User: The target is a Nocardia helix-turn-helix domain-containing protein: MPSSSRRPSPSSSTPPGVDGPPEEEAWLSTPDLAARWKLPPKTIASWASSGAGPRFARLGRHRRYRLSDIRTWEFQQLEKTGPHSPTAAVSVRHDDETWLTSVELAARLQISARTLDSWATTGTGPRHARLGRHRRYRLADIRTWESQRLDATVTGHPTR

The starting minibinder is: SPFLSEDEREAIEAARRYPAPERTMRNLVNISADFIAEQVQRAQQAAQQGQQLQMSDGEEDFFEAILYLVLVNPDFRRRFLEALGERLRRLAQ

The two are predicted to dock like this:
């Protein structure tokens, strides 16, 4: 059924009681989205003009991005880099919304830019997304990767 | 700051809602200053061979992330410029 109109609702399949109080659909401005990904607002605006990036609504002269559409686009940009893809999907909600740049991750792990770039190239580091030409790391994926390293240390096979 | 574009002012205001954690600031400054000083040294070596520095996509991403921090984080900007200046003086010796 290539055109099934009987859609599963994957965005609504999550149990509603996980978050406690009901959440309203959040809308982000271009500066808000730029701050989320730590990119210049001009980069976000350029993507909007060229049809790249998340879809948006125009409210007067302003662009507004629905958080669900942002998340859909982010998922499309993510590259699989670790073993905890779907089974690690149960995460702290804030960690799914926090993004780090390459320099912030290098500082967190206390490694050089060269080391982090090598890990991204060989697929041995945390999962990352490419937002345009930029690597961005979701905190949830960083924590999953860190947990794997700690588990290896506990079993007597440290990976440094 | 009458010299900032409206987009730059809005970026700064949005970024203030999400400040960097204090405990990572020293690492962020040091990693950033080390990276830039390394690129300066590499550029000097390339110029001695009649070449221009070529940066990979990963290196350009790292550089642009540092520029973003300089734009939106005054504490990072001040500390980074001091740390970079110290490293560049050592390279000149």
């Amino acid at each position: 059924m290539p055109s099934s109109s009987r859609r599963p609702s994957p965005s609504s399949s999550t149990p509603p009681g996980v978050d406690g109080p009901p959440e309203e659909e959040a809308w982000l401005s271009t500066p808000d989205l730029a701050a989320r990904w730590k990119l210049p607002p001009k980069t976000i605006a350029s993507w909007a003009s060229s049809g790249a990036g998340p879809r948006f609504a125009r409210l007067g002269r302003h662009r507004r991005y629905r958080l669900s559409d942002i998340r859909t686009w982010e998922f499309q940009q993510l590259e699989k880099t670790g073993p905890h893809s779907p089974t690690a999907a149960v995460s702290v909600r804030h960690d799914d919304e926090t993004w780090l740049t390459s320099v912030e991750l290098a500082a967190r792990l206390q490694i050089s830019a060269r080391t982090l770039d090598s890990w991204a190239t060989t697929g041995t580091g945390p999962r990352h997304a490419r937002l345009g030409r930029h690597r961005r790391y979701r905190l949830a994926d960083i924590r999953t990767w860190e947990s794997q390293r700690l588990d290896a240390t506990v079993t007597g096979h440290p990976t440094r | 700051s009458p010299f900032l574009s409206e987009d730059e002012r809005e970026a700064i205001e949005a970024a203030r809602r999400y400040p960097a954690p204090e405990r990572t600031m020293r690492n962020l400054v040091n990693i950033s200053a080390d990276f830039i000083a390394e690129q300066v040294q590499r550029a000097q070596q390339a110029a001695q061979q009649g070449q221009q520095l070529q940066m990979s996509d990963g290196e350009e991403d790292f550089f642009e992330a540092i520029l973003y921090l300089v734009l939106v984080n005054p504490d990072f900007r001040r500390r980074f410029l001091e740390a970079l200046g110290e490293r560049l003086r050592r390279l000149a010796q």

Where do they meet?

Advisor: Binder helix 1 lies against target P31, D32 and P41. Helices 2 and 3 cover the target's helical patch around V103, A106, A107 and A113, and helix 3 also reaches strand residues H134 to R136. All structures and outcomes here are computed and would need experimental confirmation.

User: What is the verdict on binder mutations A to M at position 20 and E to Q at position 60?

Advisor: Predicted beneficial, so both carry forward. Neither loop position 20 nor position 60 in helix 3 steadily touches the target, before or after, so contacts don't explain the gain.

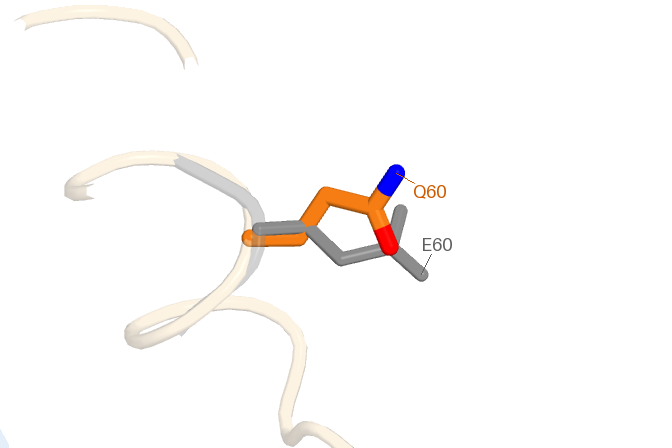
E to Q at position 60, old side chain gray and new orange, with no target residue (otherwise blue) near enough to draw. Throughout, dashed lines are the polar contacts of just the one model drawn; a bond that most other predictions lack is treated as absent in the text.

User: After D to E at position 7 and Y to E at position 68, how well does it bind?

Advisor: Less well, by prediction. In helix 1, position 7 loses target P31 and P41. In helix 3, E68 only grazes target K38 and L39, where tyrosine rested. Either loss could matter.

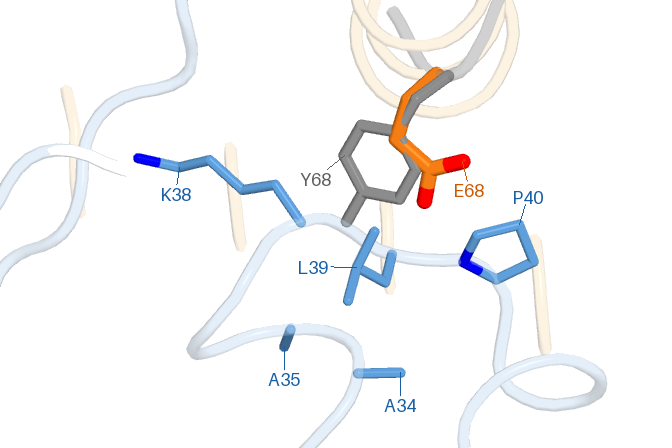
Y to E at position 68, beside target K38, L39 and P40.

User: True or false: E to V at position 10 with L to A at position 28 favors binding.

Advisor: True, by a large predicted margin, and both are kept. V10 still meets target P31. In helix 2, A28 gives up leucine's close contact with target V103, E104 and A107. Less bulk may help the helices settle, though neither mutation is isolated.

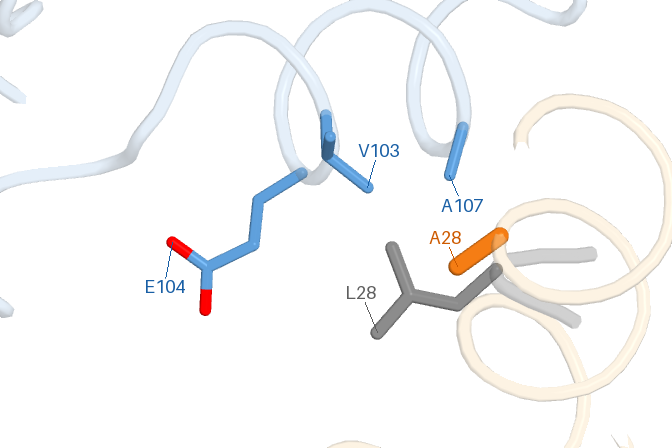
L to A at position 28, facing target V103, E104 and A107.

User: Verdict on V to I at position 10 and F to E at position 62?

Advisor: Strongly detrimental in the prediction, with no reliable placement of the binder. F62 in helix 3 covers target S102, V103, A106 and A113, a largely nonpolar patch that probably tolerates charge poorly.

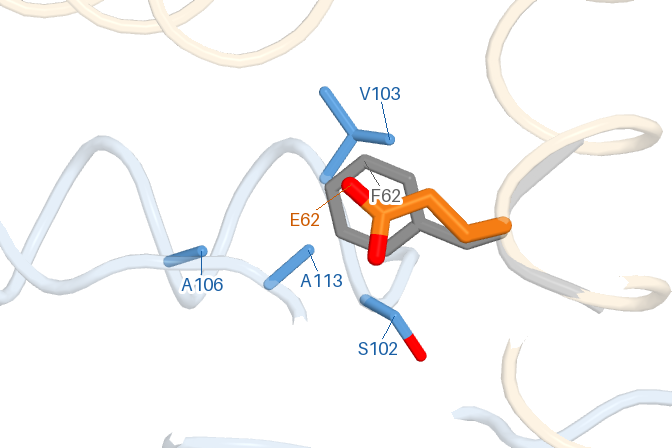
F to E at position 62, with target S102, V103, A106 and A113.

User: How is binding after E to V at position 8 and Y to M at position 68?

Advisor: Predicted to be far weaker. Position 8 in helix 1 loses target P41. M68 keeps target K38 and L39 and adds P40, but may substitute poorly for a flat ring.

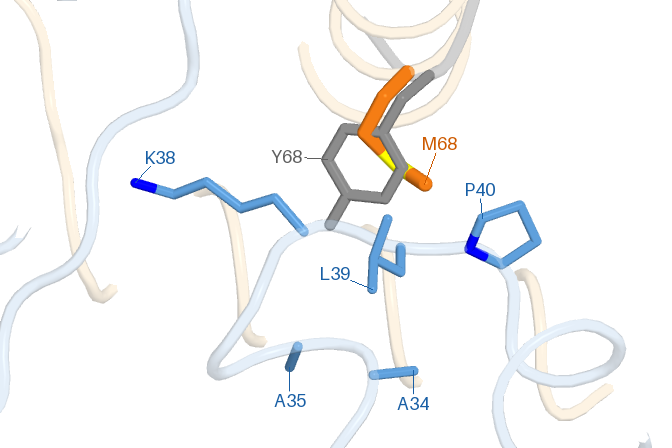
Y to M at position 68, near target K38, L39 and P40.

User: True or false: Y to W at position 18 with F to H at position 62 helps.

Advisor: False; predicted binding falls. Loop residue 18 loses target A35. H62 hydrogen-bonds to target S102 but loses A106, perhaps a poor trade for nonpolar coverage.

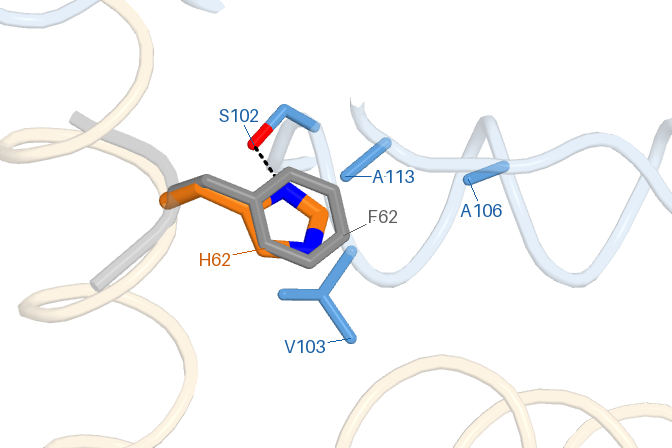
F to H at position 62, among target S102, V103, A106 and A113.

User: Verdict on V to E at position 10 and A to I at position 14?

Advisor: Predicted beneficial, making this candidate the best design so far. The restored E10 still touches target P31. In helix 1, I14 nestles against target P31, D32 and A35, plausibly filling space that alanine leaves open.

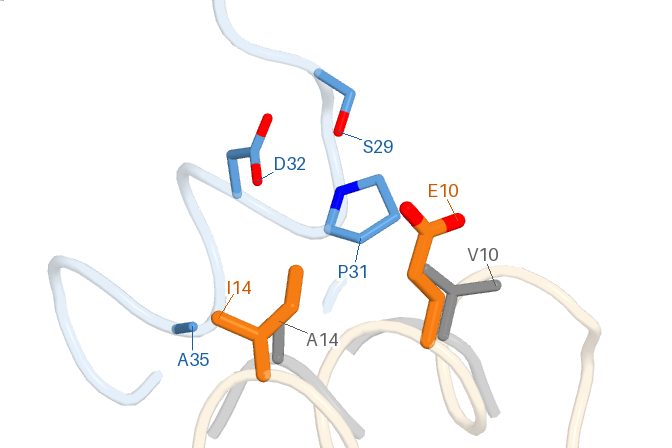
A to I at position 14 and V to E at position 10, with target P31, D32 and A35.

User: After N to L at position 27 and D to Y at position 61, how does it fare?

Advisor: Predicted binding is far worse, and the binder's placement uncertain. Leucine cannot reproduce the hydrogen bond from N27, in helix 2, to target A107's backbone. Tyrosine lacks the charge that pairs D61, in helix 3, with target R136.

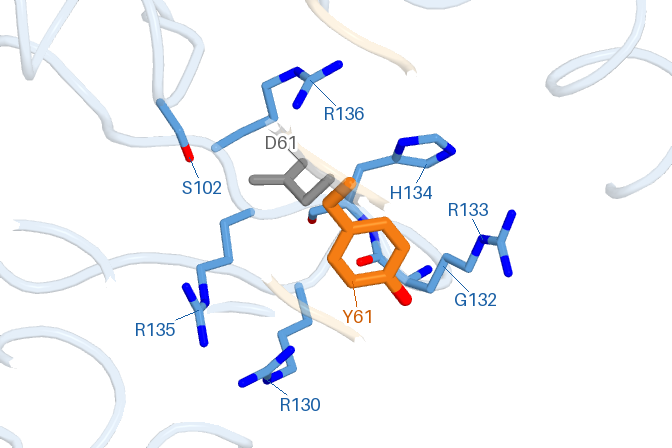
D to Y at position 61, overlaid on the earlier pose, near target S102, H134, R135 and R136.

User: True or false: E to R at position 8 with A to E at position 15 favors binding.

Advisor: False; it is expected to weaken binding. Position 8 loses target P41, and position 15 its faint touch on A35. Binder D7 also leaves target P31 and P41, suggesting helix 1 shifts.

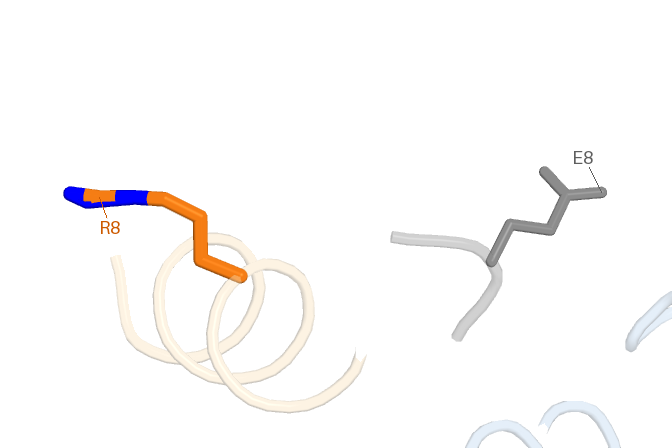
E to R at position 8, the old binder overlaid on the new pose, with no target residue in range.

User: Verdict on D to T at position 7 and E to L at position 8?

Advisor: Predicted to be strongly detrimental. T7 retains target P31 and P41, while L8 loses P41. Removing negative charge may contribute, but contacts hardly explain so large a drop.

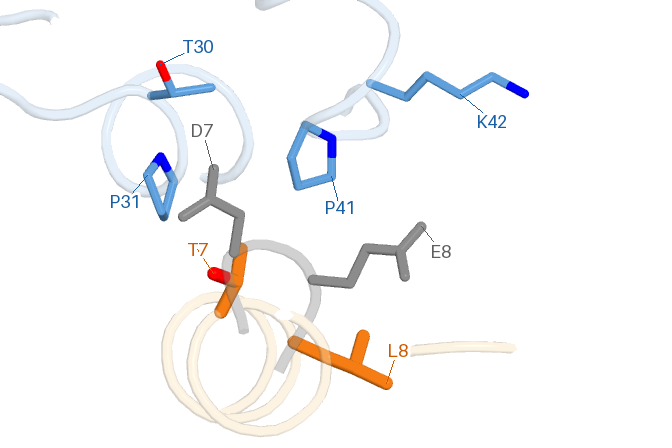
D to T at position 7 and E to L at position 8, near target P31, P41 and K42.

User: How well does it bind after N to D at position 27 and A to P at position 28?

Advisor: Far less well in the prediction, which finds no dependable arrangement. Aspartate lacks the amide donor suited to target A107's backbone, and proline may distort helix 2.

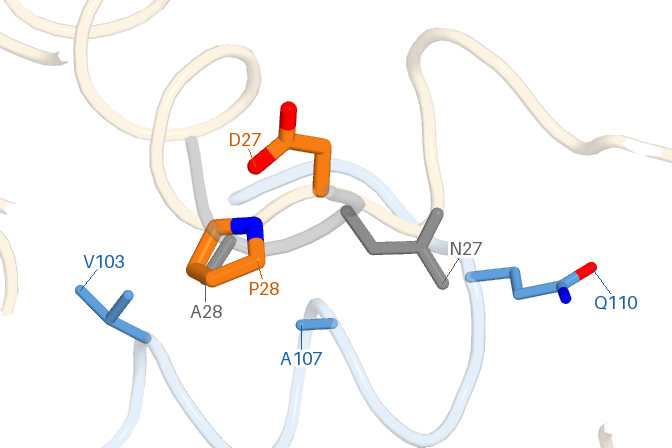
N to D at position 27 and A to P at position 28, by target V103, A107 and Q110.

User: True or false: G to E at position 58 with D to A at position 61 improves on the best design so far.

Advisor: False; modelled binding declines. E58 in helix 3 gains closer contact with target D117, but A61 forfeits the R136 salt bridge and hydrogen bonds to S102 and R135's backbone, probably the greater change.

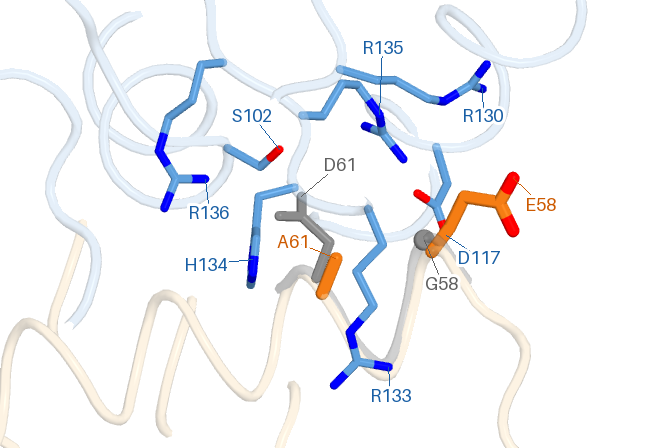
G to E at position 58 and D to A at position 61, with target S102, D117, R135 and R136.

User: Verdict on I to Q at position 31 and Y to E at position 68?

Advisor: A large predicted loss. In helix 2, Q31 swaps nonpolar contact with target A106 for hydrogen bonds to the backbones of A106, A107 and I111, which may not repay shedding water. E68 keeps target K38, but binder E64 loses its hydrogen bond to H134.

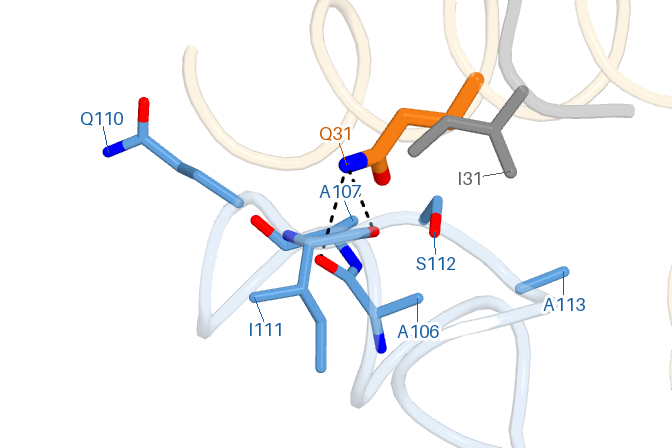
I to Q at position 31, against target A106, A107 and I111.

User: After E to M at position 10 and I to F at position 66, how is binding?

Advisor: Predicted about the same, so neither is kept. Position 10 still meets target P31, and position 66 in helix 3 still only brushes V103.

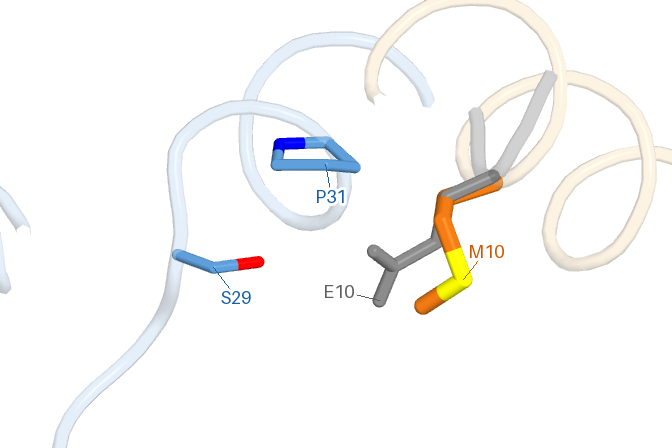
E to M at position 10, beside target S29 and P31.

User: True or false: M to L at position 20 with I to V at position 31 favors binding.

Advisor: False; predicted binding is essentially unchanged, and neither carries forward. Position 20 still skims target E104, while V31, also nonpolar, keeps A106 and adds S112.

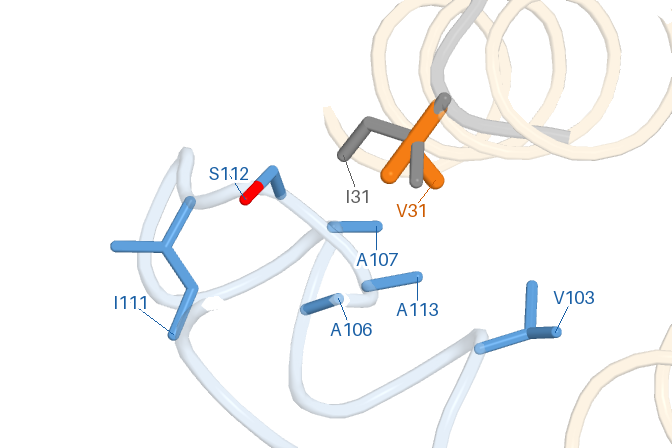
I to V at position 31, near target A106 and S112.

User: Which candidate is best overall?

Advisor: The one with I14, M20, A28 and Q60, predicted to bind far better than the start: SPFLSEDEREAIEIARRYPMPERTMRNAVNISADFIAEQVQRAQQAAQQGQQLQMSDGEQDFFEAILYLVLVNPDFRRRFLEALGERLRRLAQ

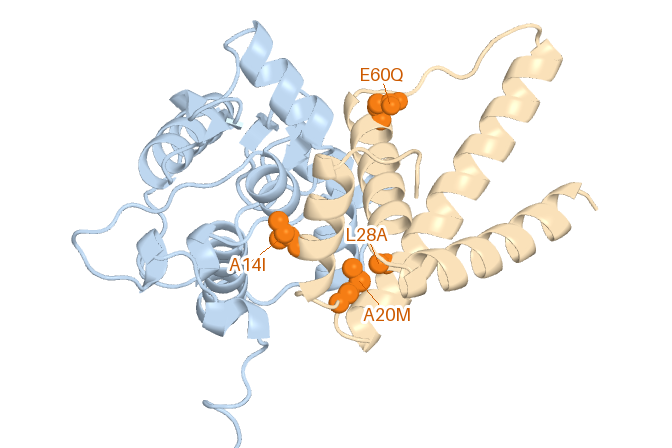
The final complex, target pale blue and binder pale orange, with side chains changed from the start as orange spheres.

User: What does this target want from a binder?

Advisor: Mutations come paired, so individual preferences are inferred. The predictions favor nonpolar binder side chains on the target's helices: aromatic F62 over V103, A106 and A113, isoleucine or valine at 31 against A106, small A28, and I14 by P31 and A35. They also favor polar anchors, with binder D61 engaging target S102, R135 and R136, and binder N27 reaching A107's backbone.

Binder D7, E8 and Y68 appear worth keeping, while positions 10 and 66 seem tolerant. The predictions discourage polar replacements at 31 or 62, proline at 28, and removing either anchor.